Researcher: The target is a CHAP domain-containing protein from Actinomycetes.

Target sequence: MQVASPGDGTAQGAIEWFQARIGDTSYQGLCEKAVENAWGTTGVWPSAIAHWKGAVRAGKAHTDGSTPPKGAFVYWDISRYGHVGIADGKGGFYATSVNGAIGHANSLSYFDNYLGWSDPQVPAS

Starting minibinder: SLKEFYTEIYQIRKPVQLDRLKEHGVQNYPVFSRFFEKFDRKFNEVLNSNPSSDEELEALLKAVNREMEREFDRILAEVLEELRRRQ

Co-folded model of the target and the binder:
Amino acid sequence: MQVASPGDGTAQGAIEWFQARIGDTSYQGLCEKAVENAWGTTGVWPSAIAHWKGAVRAGKAHTDGSTPPKGAFVYWDISRYGHVGIADGKGGFYATSVNGAIGHANSLSYFDNYLGWSDPQVPAS
Amino acid sequence: SLKEFYTEIYQIRKPVQLDRLKEHGVQNYPVFSRFFEKFDRKFNEVLNSNPSSDEELEALLKAVNREMEREFDRILAEVLEELRRRQ
């Protein structure tokens, strides 16, 4: 049995990072920073749209309508720089800007203009 | 190309950082103009370098981008803390 901790470089650690911060408003406007910190890193991508472009370039982006696995990055073409969250593996996600703070939503349709998901991993460009 | 991709990433980072400064009303503080001048120089130095492989070039490009993010966060936190203390 693996024991996970927030930001430990695992999908479960990423989920726990977000769960510990439900209601935290300090990441508003910093969605990419939040998902990177959840995976135990920082400073890889400047924005969600840059992360998406990196995933496409690397062949790790999925636009086939499949359910993202736990810990995957999920992306929307909203706001100036895109939006990104962490999939819960059950069709929902954690992200910033869910009722004005870090939160959980049960469906990817919570935000408009869903782009797709990319493989769960410690973010790398 | 590798240079083109990382130039695009750099060009996204600057307006993202500028928007964060505008949110706090500190976009005109001299420390930030020096910050952007410094990183424009560092990024161009990497673009104009002659590393031995594409792998080395990519590592250098990644490092500049990560340093820019870390340094920006540090400087902004210091500026905002100083403003808070003056309250």

Modeller: Every structure and binding outcome we discuss is computed rather than measured.

Researcher: The first mutant carries F5Y, E8T, R13K and R66K. What do the original residues touch?

Modeller: In the binder's first helix, Phe5 rests against the target's Trp45, Gly54 and Arg57, Glu8 forms a salt bridge with Lys53, and Arg13 meets Pro46. Arg66, in the third helix, grazes target Gly43 and Val44. Together the changes are predicted to impair binding greatly, and the binder has no reliable placement. Losing the salt bridge may contribute, but no single change can be blamed.

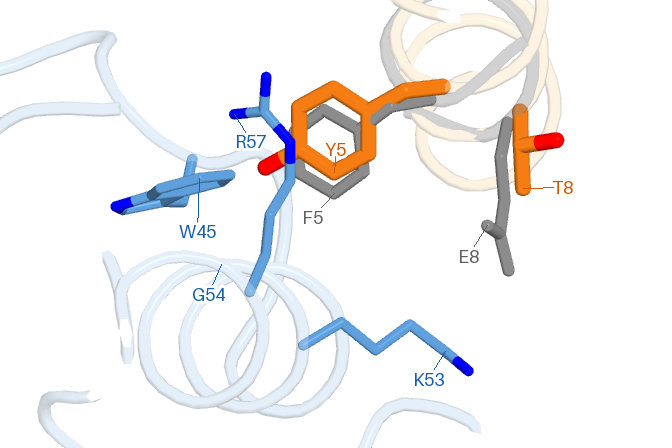
F5Y and E8T overlaid on the earlier pose near target Trp45, Lys53, Gly54 and Arg57, with old side chains gray, new ones orange and target residues blue. These views use one predicted model apiece and draw its polar contacts as dashes; the discussion ignores those that don't recur across predictions.

Researcher: Back on the starting design, what about R13F, P15E, K62R and E69T?

Modeller: These positions contact the target's Pro46, the backbone of the Pro15 site bonding to its Tyr81, and its Ser125 and Gly43. The predicted gain is large, making this the best design so far. Binder Phe13 lies on Pro46, Glu15 leans on Tyr81, Arg62 hydrogen-bonds to the Ala124 backbone, and Thr69 stays against Gly43. Aromatic rings pair well with proline, and removing a mid-helix proline may steady the binder, though the four changes share the credit.

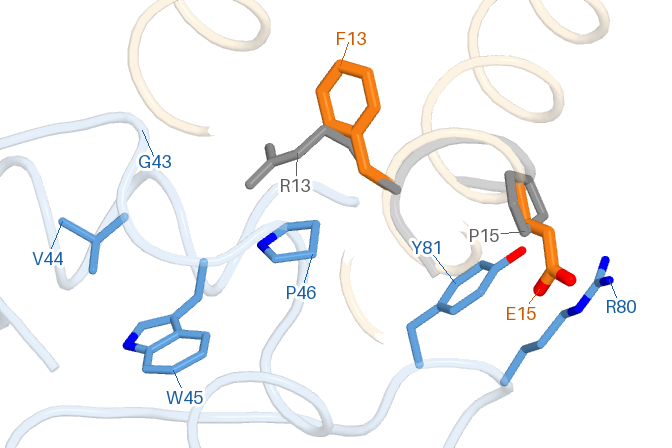
R13F and P15E beside the target's Gly43 to Pro46 loop, Arg80 and Tyr81.

Researcher: Binder Phe5 now touches target Trp45, Lys53, Gly54 and Arg57. What does F5I do alone?

Modeller: Computed binding drops sharply, and the model cannot place the binder with confidence. Isoleucine is also hydrophobic, so greasiness is apparently not enough. Its short, branched side chain probably cannot replace a flat ring against the tryptophan and arginine.

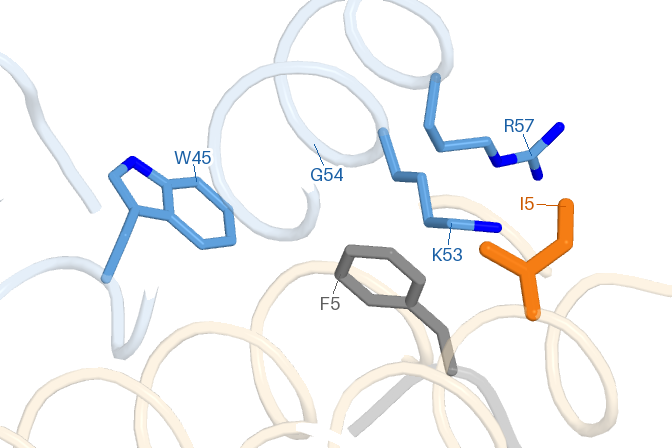
F5I near target Trp45, Lys53, Gly54 and Arg57.

Researcher: And F5D, I9F, R70S and D73E?

Modeller: Beside Phe5, binder Ile9 contacts the target's Trp45, Pro46 and Ala50. Arg70 has no lasting partner, while Asp73 pairs with target Lys33. This mutant is far less likely to bind, by the model, and its docking is uncertain. A charge next to Trp45 and extra bulk at position 9 are both plausible causes.

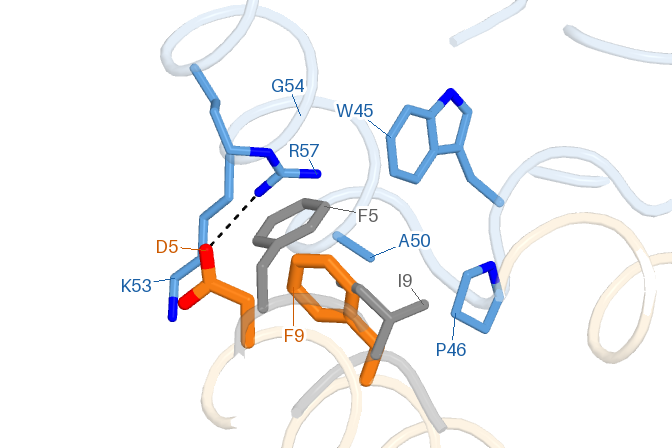
I9F and F5D among target Trp45, Pro46, Ala50 and Arg57.

Researcher: Next come E15F, D19E, R62A and R66K.

Modeller: Binder Glu15 touches target Tyr81, and Asp19 both hydrogen-bonds to that tyrosine and forms a salt bridge with Arg80. Arg62 bonds to the target's Ala124 backbone, and Arg66 brushes Thr42 and Gly43. The result is a large predicted loss. Phe15 and Glu19 both lie against Tyr81, but the polar links from positions 19 and 62 are gone. Glutamate keeps aspartate's charge, so length may matter at 19.

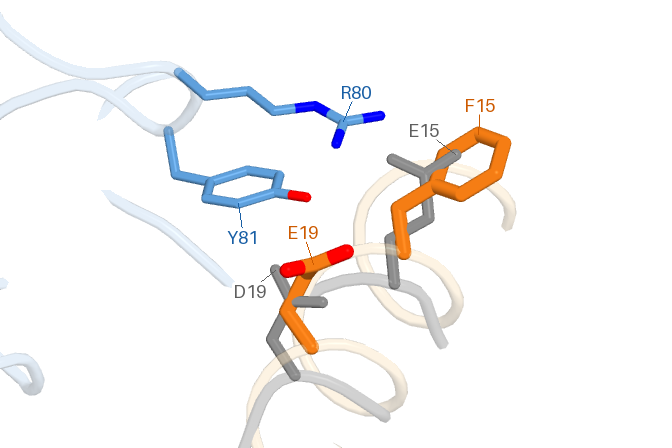
D19E and E15F beside target Arg80 and Tyr81.

Researcher: How do F5L, D19P, R20K and R66H fare?

Modeller: They replace the binder's ring on target Trp45, its partner for Arg80 and Tyr81, an arginine lying against Leu30, and the light contact with Thr42 and Gly43. Computed binding falls steeply, leaving no trustworthy pose. Besides the loss of the ring and the salt bridge, proline could distort the first helix.

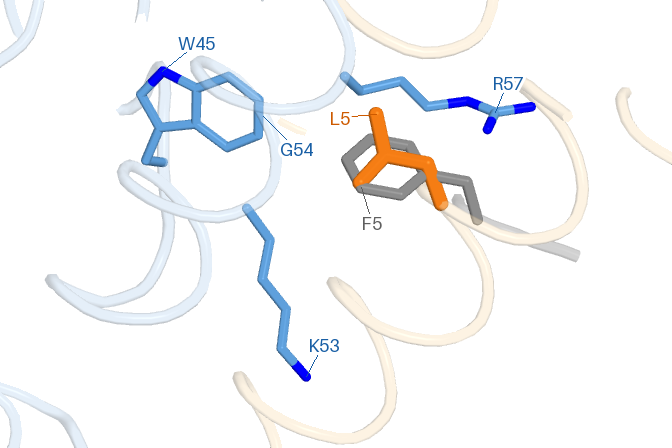
F5L near target Trp45, Lys53, Gly54 and Arg57.

Researcher: What about L2E, F5H, V16Q and R66K?

Modeller: Binder Leu2 skims target Arg57, Val16 sits against Tyr81, and Phe5 and Arg66 are as before. The set is predicted to impair binding severely, with no dependable docking arrangement. Three hydrophobic side chains become polar at once, which probably suits the target's aromatic surfaces poorly.

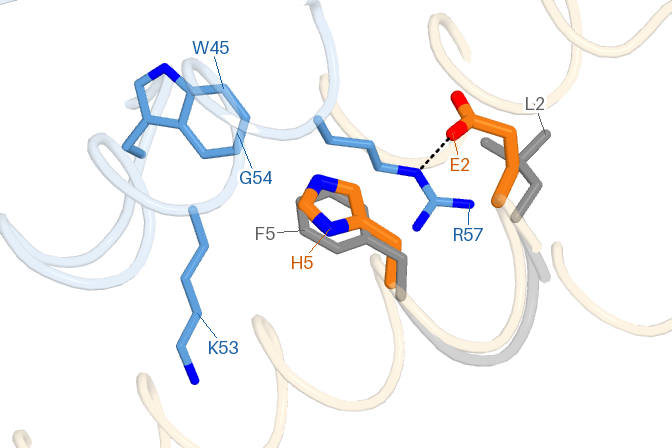
F5H and L2E near target Trp45, Gly54 and Arg57.

Researcher: Take I12S with R70L. Binder Ile12 touches target Pro46 and Ala50, while Arg70 holds nothing steadily.

Modeller: Computed binding goes up, and this becomes the best design so far. Ser12 keeps the Pro46 contact, Leu70 reaches target Thr42, and binder Phe13 now also covers Gly43, Val44 and Trp45. The binder's Phe5 and Glu8 let go of target Lys53, so that salt bridge appears dispensable. A smaller residue at 12 may let the helix settle against the loop, or the new leucine contact may be responsible.

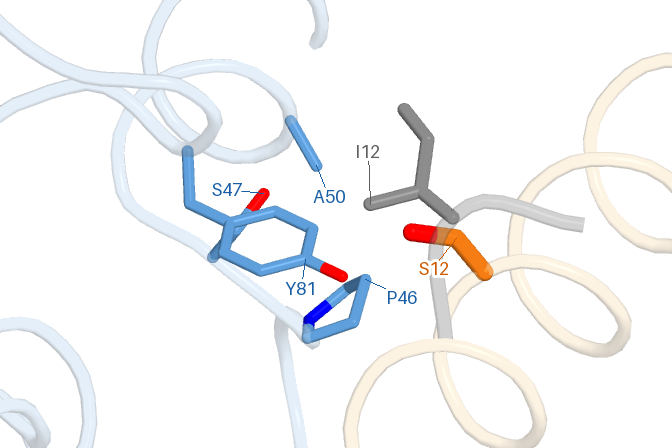
I12S near target Pro46, Ser47, Ala50 and Tyr81.

Researcher: From there, what happens with F5I, S12D, R62P and R66Y?

Modeller: Binder Phe5 contacts target Trp45 and Arg57, Ser12 meets Pro46, Arg62 lies along Ala124, and Arg66 lightly touches Thr41 through Gly43. The predicted loss is large, and the binder finds no convincing position. F5I was already very damaging alone, and proline may disturb the third helix, so we learn little about the other two changes.

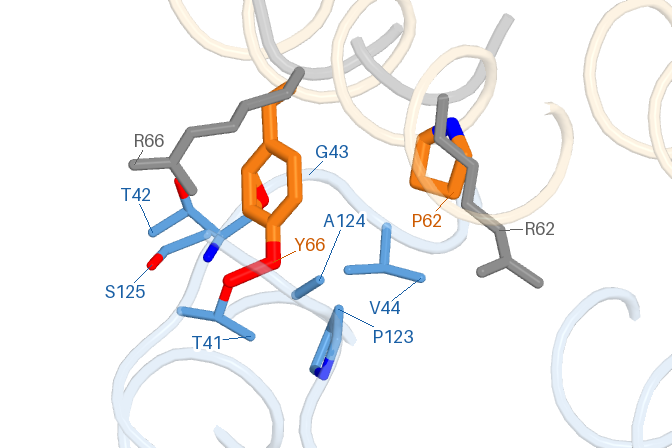
R66Y and R62P near target Thr41 to Val44 and Pro123 to Ser125.

Researcher: Consider F5Y, Y6F, F13Y and E58L.

Modeller: Binder Phe5 sits on target Trp45 and Arg57, and Phe13 spans Gly43 through Pro46. Tyr6 has no steady partner, and Glu58 only grazes Ser125. This mutant is less likely to bind, by the model. Tyr5 keeps both contacts, and Phe6 and Arg62 pick up target Ser125, but Tyr13 retains only Pro46. Its added hydroxyl may fit poorly against the loop, though that change is not isolated.

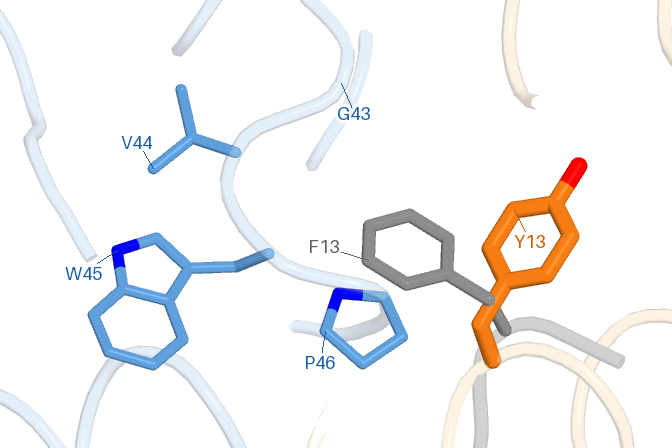
F13Y beside target Gly43, Val44, Trp45 and Pro46.

Researcher: Binder Ile9 lies against target Trp45 and Pro46. What does I9V do?

Modeller: It is predicted to improve binding, and is carried forward in the best design so far. Val9 touches the same two residues, so the contacts do not explain the gain. One carbon fewer may simply ease a tight fit.

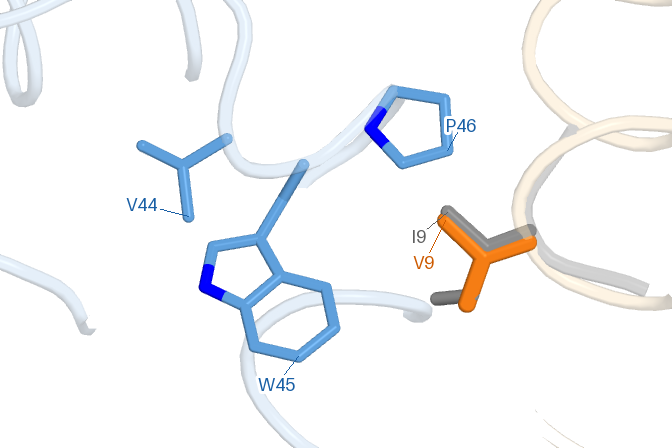
I9V beside target Val44, Trp45 and Pro46.

Researcher: Then L2E, V9F, S12Y and V16I?

Modeller: Binder Leu2 is at the edge of target Arg57. Val9, Ser12 and Val16 all meet Pro46, with Val9 also on Trp45 and Val16 on Tyr81. Computed binding goes down a long way, and the binder shifts. Its Phe9 and Tyr12 contact Tyr81, Ile16 moves to Leu30, and Phe5 leaves Trp45 and Arg57 for Ile49 and Tyr81. The larger side chains probably cannot fit around Pro46 in the earlier arrangement.

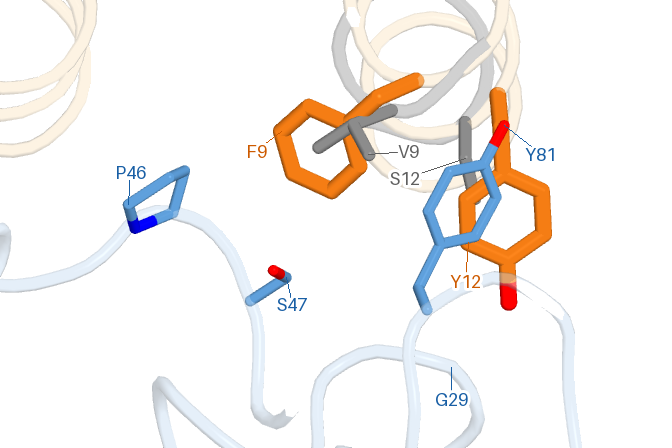
V9F and S12Y near target Pro46, Ser47 and Tyr81, with the old binder laid onto the new pose.

Researcher: How about F5M, F13Y, D19A and R62N?

Modeller: These alter the binder's two rings on target Trp45, its link to Arg80 and Tyr81, and its bond to the Ala124 backbone. The model gives a large predicted loss and a displaced binder. Met5 moves to target Ile49 and Ala50, Asn62 lands on Trp45, and neither Tyr13 nor Ala19 has a lasting contact. Too many anchors seem to have changed for the pose to hold.

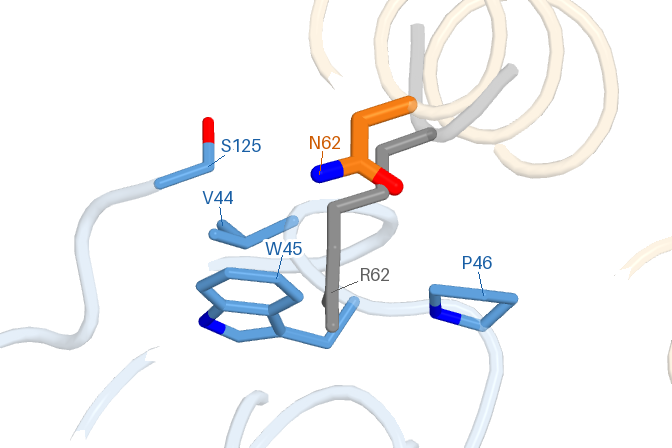
R62N near target Val44, Trp45, Pro46 and Ser125, with the old binder laid onto the new pose.

Researcher: Binder Glu23, in the first helix, has no steady contact with the target. What does E23A do?

Modeller: Computed binding is essentially unchanged, and the best design so far keeps Glu23. Alanine makes no lasting contact either, as expected for a position outside the interface.

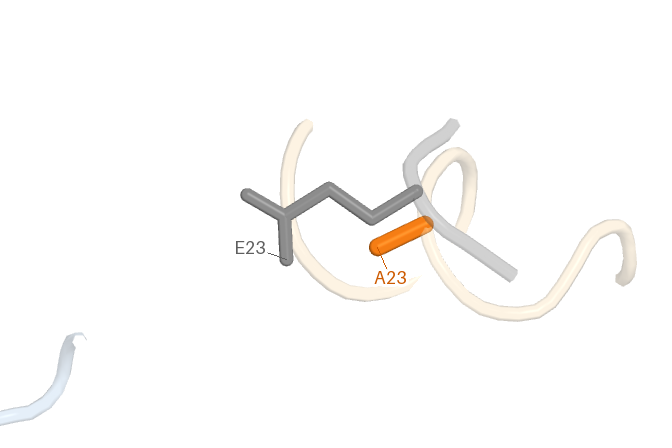
E23A, with no target residue close enough to be drawn.

Researcher: And F13H alone, at the binder ring covering target Gly43 through Pro46?

Modeller: That is predicted to impair binding. His13 still touches Gly43, Trp45 and Pro46 but loses Val44. Binder Arg62 also stops lying against Ala124, and new contacts from Phe5 and Tyr6 to target Ser125 do not compensate. Together with the tyrosine mutants, this suggests the loop prefers a wholly nonpolar ring.

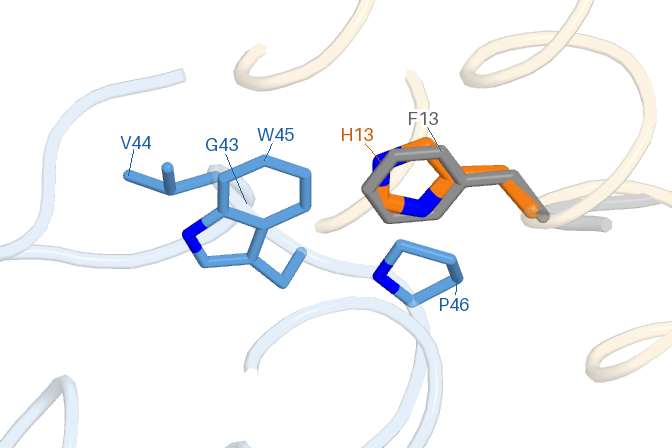
F13H beside target Gly43, Val44, Trp45 and Pro46.

Researcher: What of E15D with L70S? Binder Glu15 now just brushes target Tyr81, and Leu70 rests on Thr42.

Modeller: Computed binding goes down. Asp15 remains marginal, while Ser70 loses Thr42. That hints that the leucine contact is useful, but aspartate and serine are also poorer helix formers than the residues they replace.

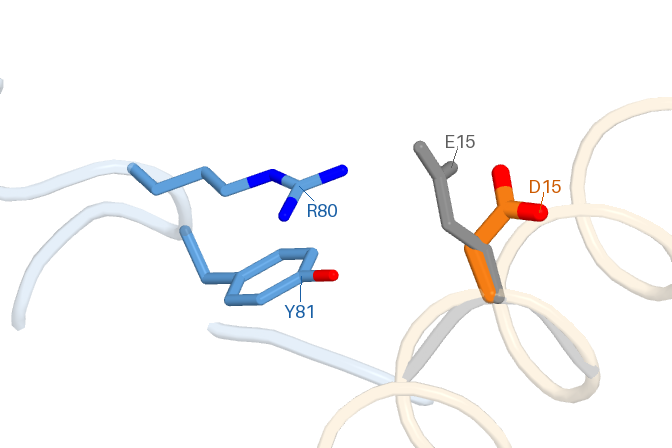
E15D near target Arg80 and Tyr81.

Researcher: What happens with L2V, F5L, E15D and R62M?

Modeller: Binder Leu2 and Glu15 graze target Arg57 and Tyr81, respectively. Phe5 lies on Trp45 and Arg57, and Arg62 bonds to the Ala124 backbone. The mutant is far less likely to bind, by the model, and its placement is unresolved. Leucine lacks the ring, and methionine's side chain cannot donate that hydrogen bond, either of which could matter.

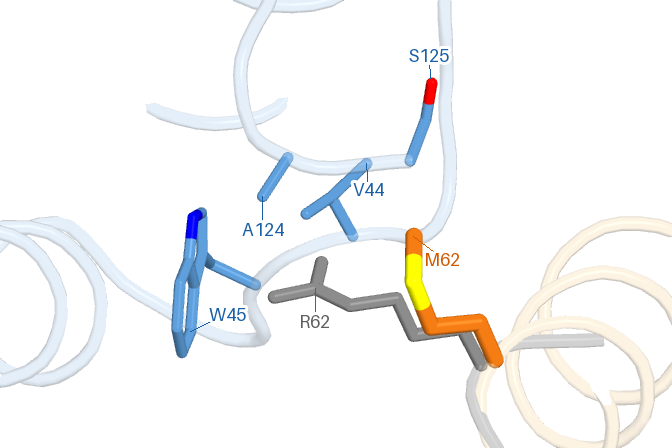
R62M overlaid on the earlier pose near target Val44, Trp45, Ala124 and Ser125.

Researcher: Which design is best overall?

Modeller: The one combining I9V, I12S, R13F, P15E, K62R, E69T and R70L. It shows a large predicted gain over the start, with a confidently modelled interface.

Its sequence: SLKEFYTEVYQSFKEVQLDRLKEHGVQNYPVFSRFFEKFDRKFNEVLNSNPSSDEELEALLRAVNREMTLEFDRILAEVLEELRRRQ

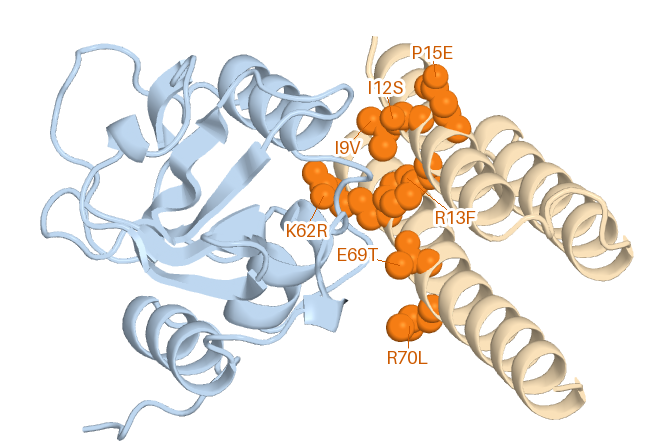
The whole final complex, with the target pale blue, the binder pale orange and the side chains that differ from the start as orange spheres.

Researcher: So what does this target want from a binder?

Modeller: The predictions favor a close, largely nonpolar fit around the target's Gly43 to Pro46 loop. The binder's first helix supplies Phe5 against Trp45 and Arg57, and Phe13 across the loop, both supported by single changes. Compact residues at 9, 12 and 16 surround Pro46. Farther along, binder Asp19 engages target Arg80 and Tyr81, and Arg20 lies against Leu30.

From the third helix, Arg62 and Arg66 bond to the target backbone at Ala124 and Thr42, Thr69 and Leu70 cover Gly43 and Thr42, and Asp73 pairs with Lys33. Evidence for these, and for Asp19, comes only from contacts and combined changes.

The predictions argue against replacing Phe5, putting polar rings at 13 or bulky ones at 9 and 12, adding prolines to the helices, and giving up the polar links at 19 and 62.